# Nanobody variants against a sea cucumber V-set domain

The target is an immunoglobulin V-set domain-containing protein from Holothuria leucospilota.

Target sequence: MCEHRQYLELGKSGIISCSFQEGFFGVFWFNTTNYRSEEPILHFTQSSKTGVGYTSGEYDVLENGSLVIINVTFQHETSFTVAYFQSQRDAALYYDVKVVVLGR

Starting nanobody, numbered sequentially along its chain: QVQLQESGGGLVQAGGSLRLSCAASGSLDDYDAVGWYRQAPGKEREQVAGILSFGYPIYADSVKGRFTISRDNDTVYLQMNSLKPEDTAVYYCAAEIFRRGDNPESKTYWGQGTQVTVSS

This is the structural model for those sequences.
Amino acid sequence: MCEHRQYLELGKSGIISCSFQEGFFGVFWFNTTNYRSEEPILHFTQSSKTGVGYTSGEYDVLENGSLVIINVTFQHETSFTVAYFQSQRDAALYYDVKVVVLGR
Amino acid sequence: QVQLQESGGGLVQAGGSLRLSCAASGSLDDYDAVGWYRQAPGKEREQVAGILSFGYPIYADSVKGRFTISRDNDTVYLQMNSLKPEDTAVYYCAAEIFRRGDNPESKTYWGQGTQVTVSS
């Protein structure tokens, strides 16, 4: 479960928080709602982290599957999608999250 | 709706290989996943392998290292190596739309199935 709207502070590290069941198989994060035509920015499966958003240092992921935005900018004020797999045998469950960036 | 047609099933000896093909009548880009399930007599249908819309493959533990799923446009393949008698089943191609957290239910479109029989 991810709250549909989350508020992050400009110029700080921010977390898009989700409540996933412990022991999940994996999550795939997208910085768009048009996920079928895009590659994920970050994959987190079986404790392995991959993806251009991770290797570039723009994003990280917590062990609970929540997305970390290392340095929040107004470019991050967009809708993200996460594909969540509780197990390899289950269909994924998708959540969309609108990020609102709070300025000073 | 997509129509799916499997081919490549048959009888093979243990240790042998088969390559299954699934041809789609429409674009598989409209689905969250495409792949293969199997059902042996008296058992529930189970996922064997799938490819997510962004190219990530998923395998059942029982087939990891032996089976390889691949996709070329609107055709999905399953290369099955080191086959065991326990792999005997009807194999179904499937195209899936996953549910979202705010509910509609998932939808799966099935092929007709192809029999794979592995003799000892």
């Amino acid at each position: 479960m991810c709250e549909h709207r989350q508020y992050l502070e400009l110029g700080k590290s921010g977390i898009i928080s989700c409540s996933f069941q412990e022991g999940f198989f994996g999550v795939f994060w997208f910085n768009t709602t048009n996920y079928r035509s895009e590659e994920p920015i970050l994959h987190f499966t079986q404790s392995s982290k991959t993806g251009v958003g991770y290797t570039s240092g723009e994003y990280d992921v917590l062990e609970n599957g929540s997305l970390v935005i290392i340095n929040v900018t107004f470019q991050h004020e967009t809708s993200f999608t996460v594909a969540y797999f509780q197990s390899q045998r289950d269909a994924a469950l998708y959540y969309d999250v609108k990020v609102v960036v709070l300025g000073r | 709706q997509v129509q799916l047609q499997e081919s490549g099933g048959g009888l093979v000896q243990a240790g042998g290989s088969l390559r299954l093909s699934c041809a789609a009548s429409g674009s598989l880009d409209d689905y969250d996943a495409v792949g293969w399930y199997r059902q042996a007599p008296g058992k529930e249908r189970e996922q064997v392998a799938g490819i997510l819309s962004f190219g990530y493959p998923i395998y059942a533990d029982s087939v990891k290292g032996r089976f390889t799923i691949s996709r070329d446009n609107d055709t999905v393949y399953l290369q099955m190596n080191s086959l065991k008698p326990e792999d005997t089943a009807v194999y179904y191609c499937a195209a899936e739309i996953f549910r979202r957290g705010d509910n509609p239910e998932s939808k799966t479109y099935w092929g007709q199935g192809t029999q794979v029989t592995v003799s000892s």

All structures and outcomes here are computed predictions, untested by experiment.

## p.Tyr31Gln and p.Phe54Tyr

Q: Should these changes go into affinity maturation?

A: No; they are predicted to undermine binding, so the starting design remains the incumbent. Neither design docks convincingly, leaving no contacts to explain why.

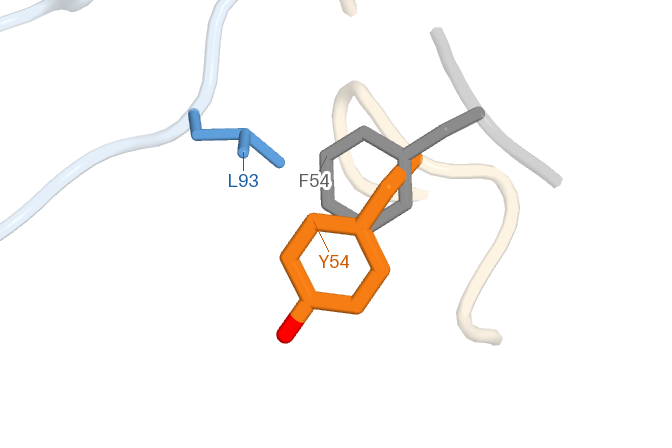
p.Phe54Tyr near target Leu93, old binder overlaid on the new pose, with the old side chain gray, the new orange and the target blue. Each close-up shows one of several predicted models, with close polar atoms joined by dashes; a bond that most other predictions lack is treated as absent in the text.

## p.Ser53Tyr and p.Ile58Gln

Q: Is predicted binding better after these CDR2 changes?

A: No, it is worse. One adds an aromatic ring and the other a polar amide, but the placement stays too uncertain to interpret.

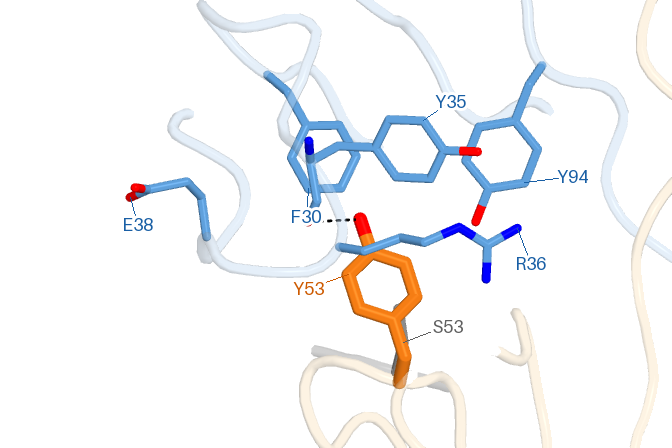
p.Ser53Tyr with target Phe30, Tyr35, Arg36 and Tyr94.

## p.Asp30Ser and p.Tyr31Leu

Q: Will these CDR1 changes let the binder engage more strongly?

A: No, about as strongly in the model, and the incumbent stays. Both new residues merely graze target Arg36.

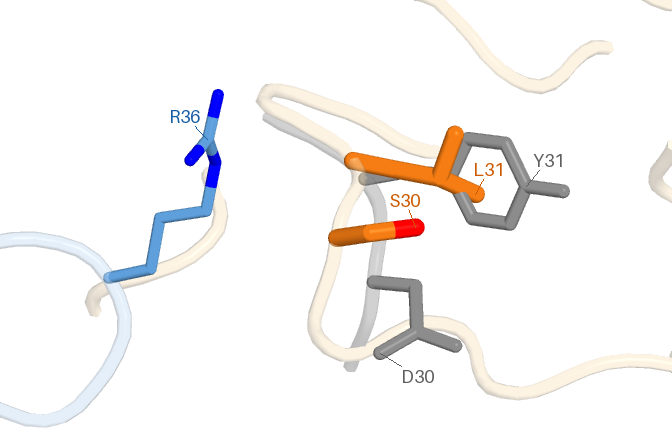
p.Asp30Ser and p.Tyr31Leu with target Arg36.

## p.Asp32Tyr, p.Ile58Glu and p.Gly101Tyr

Q: Do these changes make a better or a worse binder?

A: A worse one, as predicted. All three CDRs are altered, and without a reliable pose no single change can be blamed.

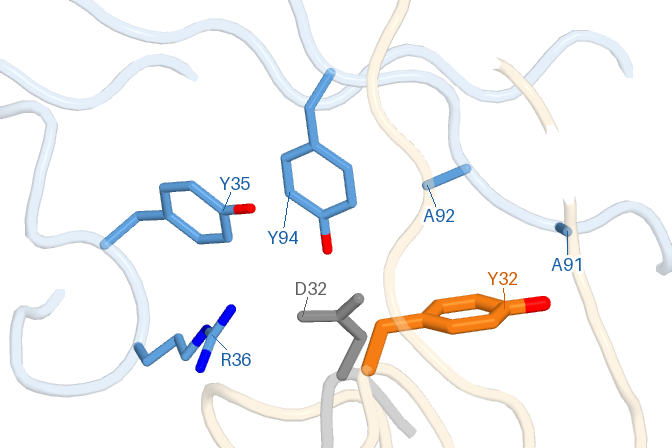
p.Asp32Tyr with target Tyr35, Arg36 and Tyr94.

## p.Leu52Tyr and p.Phe98Asp

Q: Does this variant bind less well than the incumbent?

A: No, it is predicted to bind better and becomes the incumbent. A defined interface appears: Tyr52 in CDR2 rests on target Phe85 and Ala92, while Asp98 in CDR3 forms a salt bridge with target Arg36. An aromatic ring on a nonpolar patch and an acid beside a base plausibly both help.

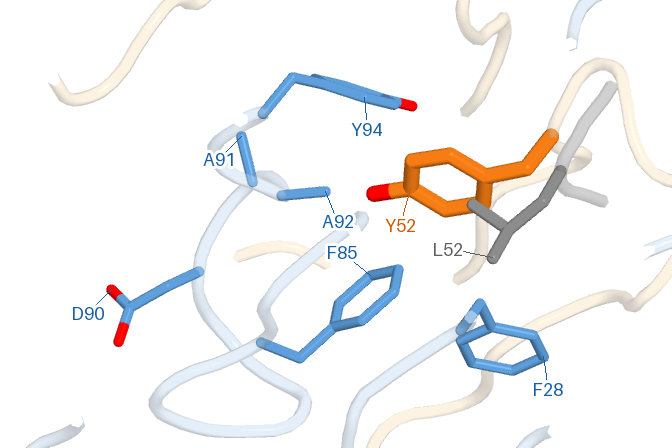
p.Leu52Tyr with target Phe28, Phe85, Ala92 and Tyr94.

## p.Arg99Ala and p.Arg100Ser

Q: After these CDR3 changes, does binding go down?

A: Yes, predicted binding falls. Binder Arg99 lies against target Ala91 and Leu93, hydrogen-bonds to the backbone of Ala92 and pairs backbone to backbone with Tyr94. Binder Arg100 packs on target Tyr94 and forms a salt bridge with target Asp96. The short replacements keep only glancing contacts, and the pose shifts.

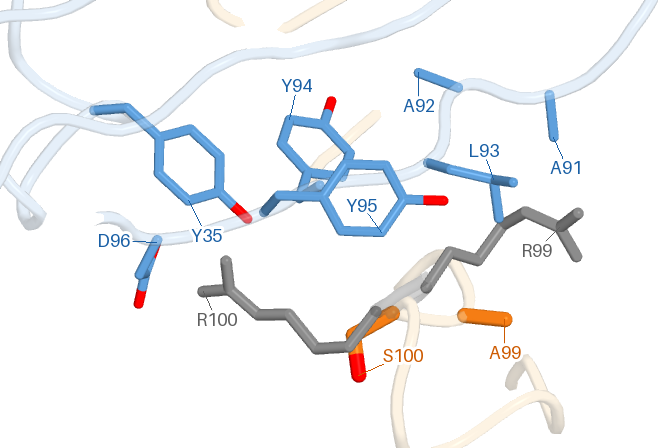
p.Arg99Ala and p.Arg100Ser with target Leu93, Tyr94 and Asp96.

## p.Asp32Ile and p.Glu96Ile

Q: Should this pair go into affinity maturation?

A: No; it is predicted to undermine binding severely, and the pose becomes uncertain. Binder Asp32 touches target Tyr35 and Tyr94, hydrogen-bonds to Tyr35 and pairs with Arg36. Isoleucine can make neither polar bond. Binder Glu96 only brushes target Ala91, so position 32 is the likelier cause.

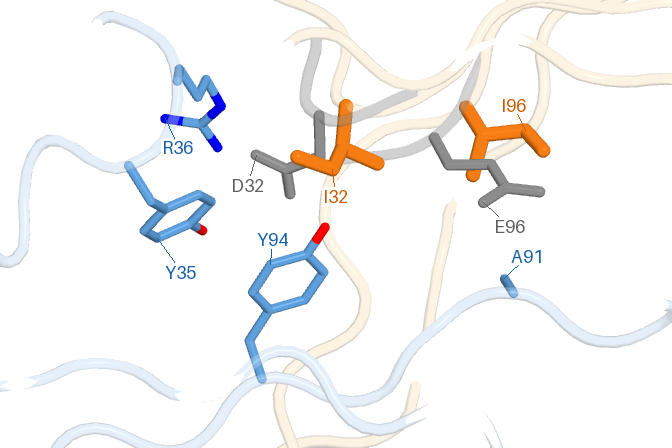
p.Asp32Ile and p.Glu96Ile with target Tyr35, Arg36 and Ala91.

## p.Asp32Gly and p.Tyr56Arg

Q: Is predicted binding better after these changes?

A: No, it is far worse, with no dependable pose. Glycine removes the acid facing target Arg36. Arginine replaces a CDR2 ring that sits on target Phe28, Pro40 and His43, bringing charge to a largely nonpolar surface. Either could be costly.

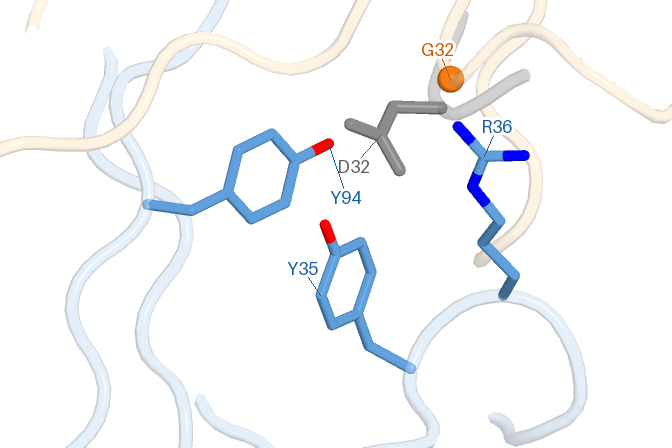
p.Asp32Gly with target Tyr35, Arg36 and Tyr94.

## p.Ile97Pro and p.Arg99Ala

Q: Will this variant engage the target more strongly?

A: No, much less strongly in the model, and it no longer docks clearly. It gives up binder Ile97, which leans on target Arg36, along with binder Arg99. Proline restricts the backbone and may distort CDR3.

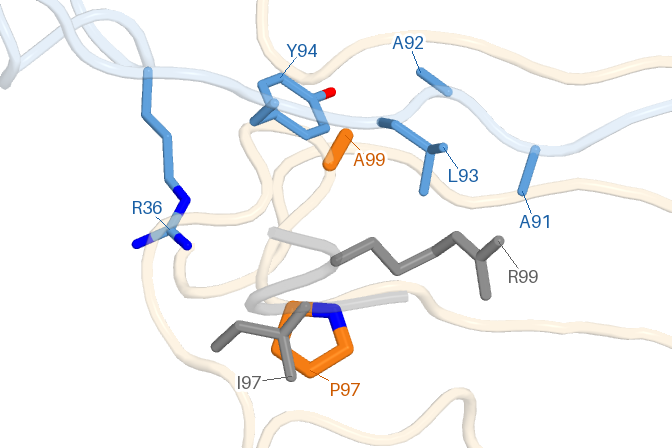
p.Ile97Pro and p.Arg99Ala overlaid on the earlier pose, with target Arg36, Leu93 and Tyr94.

## p.Ser53Thr and p.Arg99Ser

Q: Is this a better or a worse binder?

A: A worse one, by prediction. Binder Thr53 meets target Arg36 just as serine does. Binder Ser99, like alanine earlier, loses the hydrogen bonds to target Ala92 and Tyr94, which probably outweighs new contacts elsewhere.

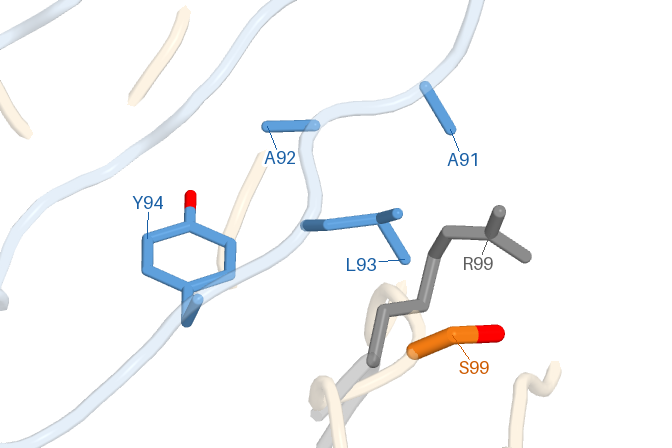
p.Arg99Ser with target Ala92, Leu93 and Tyr94.

## p.Asp32Tyr, p.Ile97Glu and p.Arg100Phe

Q: Does this variant bind less well than the incumbent?

A: Yes, far less well in the prediction, and the pose is unresolved. Aromatic rings replace the charged partners of target Arg36 and Asp96, and an acid replaces the isoleucine against Arg36. Their effects cannot be separated.

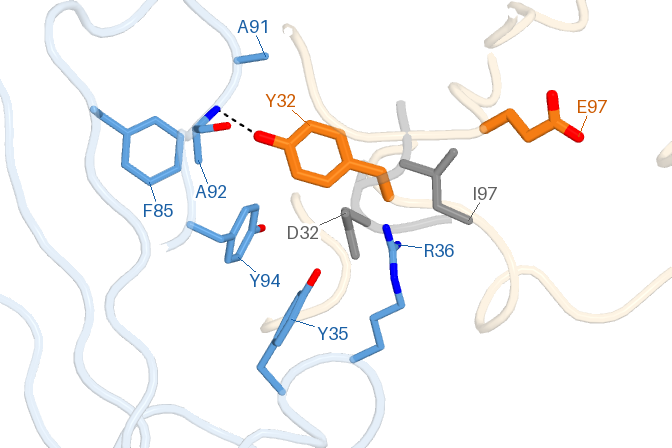
p.Asp32Tyr and p.Ile97Glu with target Tyr35, Arg36 and Tyr94.

## p.Phe54Trp and p.Arg100His

Q: Does binding go down after these changes?

A: No, predicted binding goes up, giving a new incumbent. Binder Phe54 covers target Phe28, Phe30, Ala83 and Phe85; tryptophan keeps these and also reaches Pro40 and Tyr94. Binder His100 still packs on target Tyr94, with a hydrogen bond to target Asp96 replacing the salt bridge. Fuller coverage of the hydrophobic face may explain the gain, though neither change is tried alone.

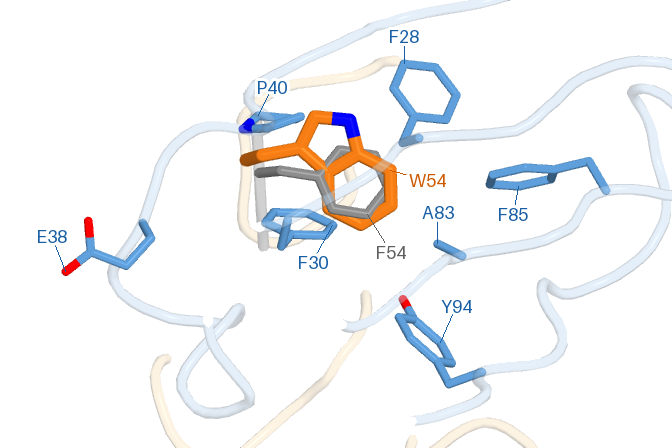
p.Phe54Trp with target Phe28, Phe30, Pro40, Phe85 and Tyr94.

## p.Tyr59Phe, p.Glu96Gln and p.Arg99Gly

Q: Should these changes go into affinity maturation?

A: Yes; they are predicted to boost binding, and all pass into the incumbent. Binder position 59 has no lasting contact either way, and Gln96 newly skims target Ala91. Binder Gly99 gives up packing on target Leu93 but, unlike alanine or serine in earlier backgrounds, keeps the backbone bond to Tyr94. That bond may matter more than the side chain. Binder His100 loses its bond to target Asp96, and the contacts do not clearly explain the gain.

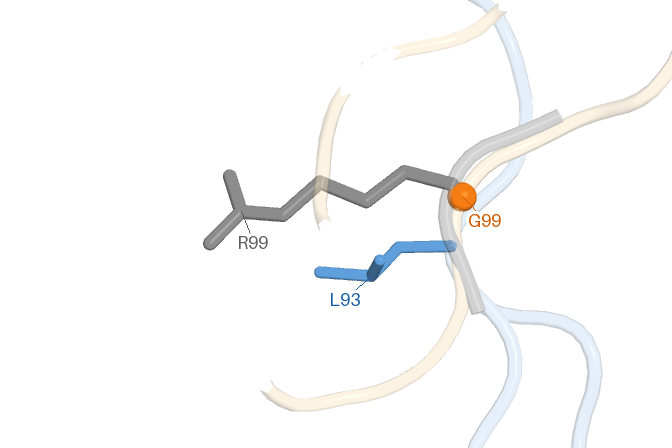
p.Arg99Gly with target Leu93.

## p.Gln96Pro and p.Gly99Arg

Q: Is predicted binding better after these changes?

A: No, it is far worse. Both positions lose steady contact, including the backbone bond to target Tyr94, and binder Asp98 lets go of target Ala92. Arginine is tolerated at 99 in earlier incumbents, so proline bending CDR3 is the likelier cause.

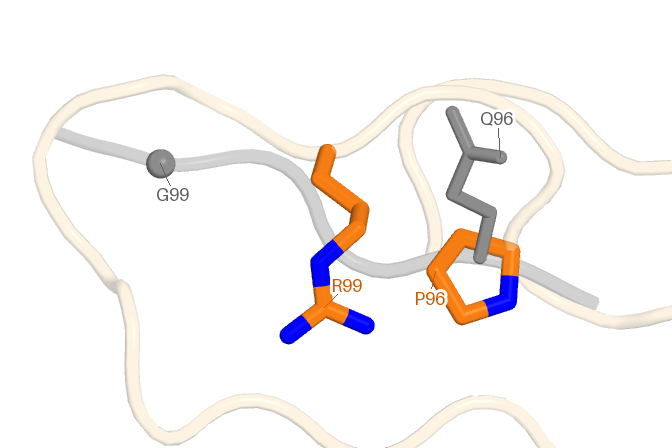
p.Gln96Pro and p.Gly99Arg, old binder overlaid on the new pose, with no target residue near enough to draw.

## p.Ser53Thr and p.Pro104Thr

Q: Will these changes let the binder engage more strongly?

A: No, about as strongly in the model, so neither is kept. Binder Thr53 preserves the contact with target Arg36, Thr104 in CDR3 settles more firmly on target Leu93, and His100 regains its bond to target Asp96. Extra contacts need not bring a predicted gain.

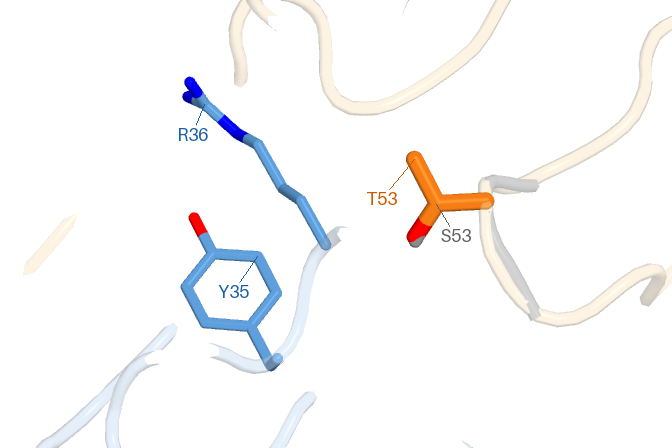
p.Ser53Thr with target Tyr35 and Arg36.

## p.Ile58Leu and p.His100Ser

Q: Do these changes make a better or a worse binder?

A: A worse one, as computed. Leucine at binder 58 touches target Phe85 and Gln88 as lightly as isoleucine. Binder Ser100 loses histidine's hydrogen bond to target Tyr35 and its packing on Tyr94, suggesting serine is too short here.

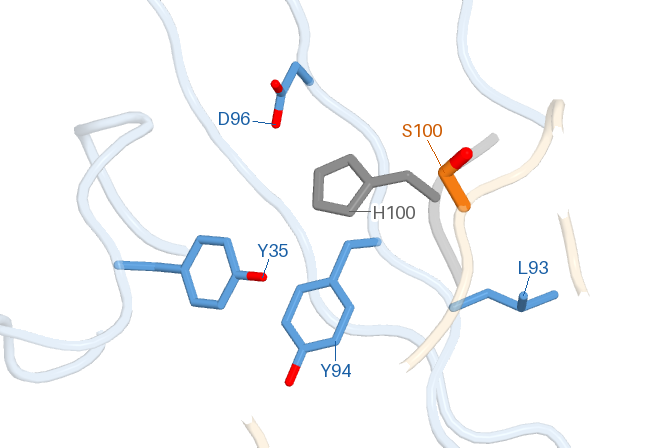
p.His100Ser with target Tyr35, Tyr94 and Asp96.

## p.Tyr52Phe and p.Ser106Asn

Q: Does this variant bind less well than the incumbent?

A: Yes, less well in the prediction. Binder Phe52 keeps the ring on target Phe85 and Ala92 but lacks the hydroxyl that bonds to the Ala92 backbone. Binder position 106 stays peripheral, near target Ala91, so the missing hydroxyl probably accounts for the loss.

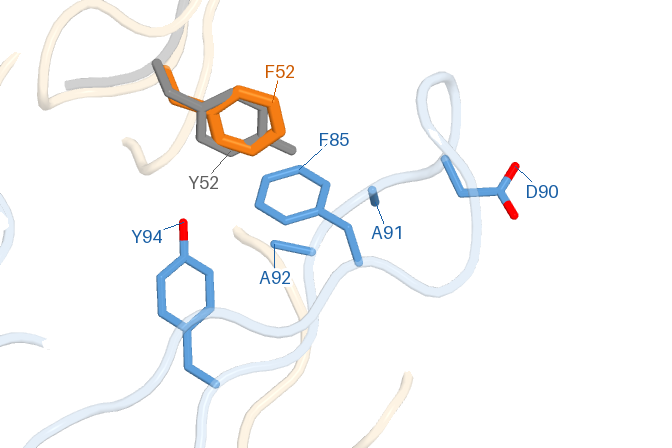
p.Tyr52Phe with target Phe85 and Ala92.

## p.Asp98Asn and p.Pro104Tyr

Q: Does binding go down after these changes?

A: No, predicted binding goes up, and this variant becomes the incumbent. Binder Asp98 no longer pairs with target Arg36 at this stage, and neutral asparagine retains its bond to the target Ala92 backbone and its packing on Tyr94. Binder Tyr104 only grazes target Leu93 and Tyr95. Binder His100 bonds to target Asp96 again, while Trp54 loses contact with target Tyr94. The source of the gain is unclear.

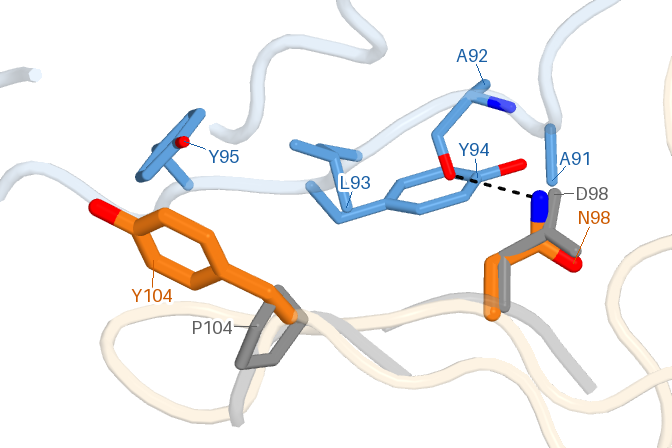
p.Asp98Asn and p.Pro104Tyr with target Ala92, Leu93, Tyr94 and Tyr95.

## What the target wants

The best design has a confidently modelled interface and is predicted to bind far better than the start. It carries p.Leu52Tyr, p.Phe54Trp, p.Tyr59Phe, p.Glu96Gln, p.Phe98Asn, p.Arg99Gly, p.Arg100His and p.Pro104Tyr.

Final sequence: QVQLQESGGGLVQAGGSLRLSCAASGSLDDYDAVGWYRQAPGKEREQVAGIYSWGYPIFADSVKGRFTISRDNDTVYLQMNSLKPEDTAVYYCAAQINGHGDNYESKTYWGQGTQVTVSS

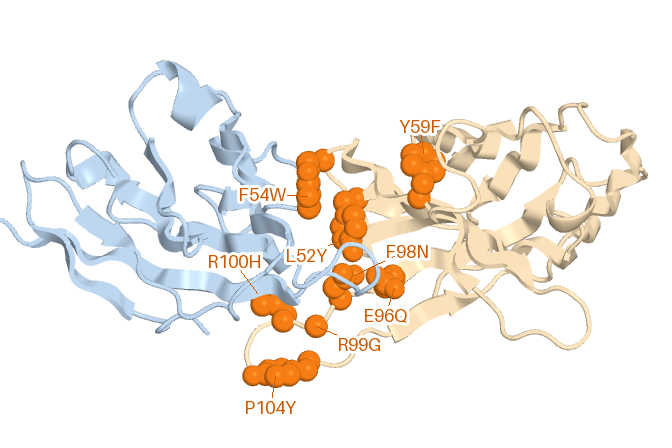
The final complex, target pale blue and binder pale orange, with changed side chains as orange spheres.

The predictions favor aromatic CDR2 residues on the target's hydrophobic face around Phe28, Phe30 and Phe85: tryptophan at 54, tyrosine at 56, and tyrosine at 52, whose hydroxyl reaches the target Ala92 backbone. In CDR1 they favor Asp32 against target Tyr35 and Arg36.

In CDR3 they favor backbone bonds from Gly99 and Gly101 to target Tyr94, flanked by a polar Asn98 bonding to target Ala92 and by His100, which spans target Tyr35, Tyr94 and Asp96.

They argue against replacing binder Asp32, removing the hydroxyl at 52, or placing proline at 96 or 97, alanine or serine at 99, or serine at 100. Because every variant combines changes, these preferences remain inferences.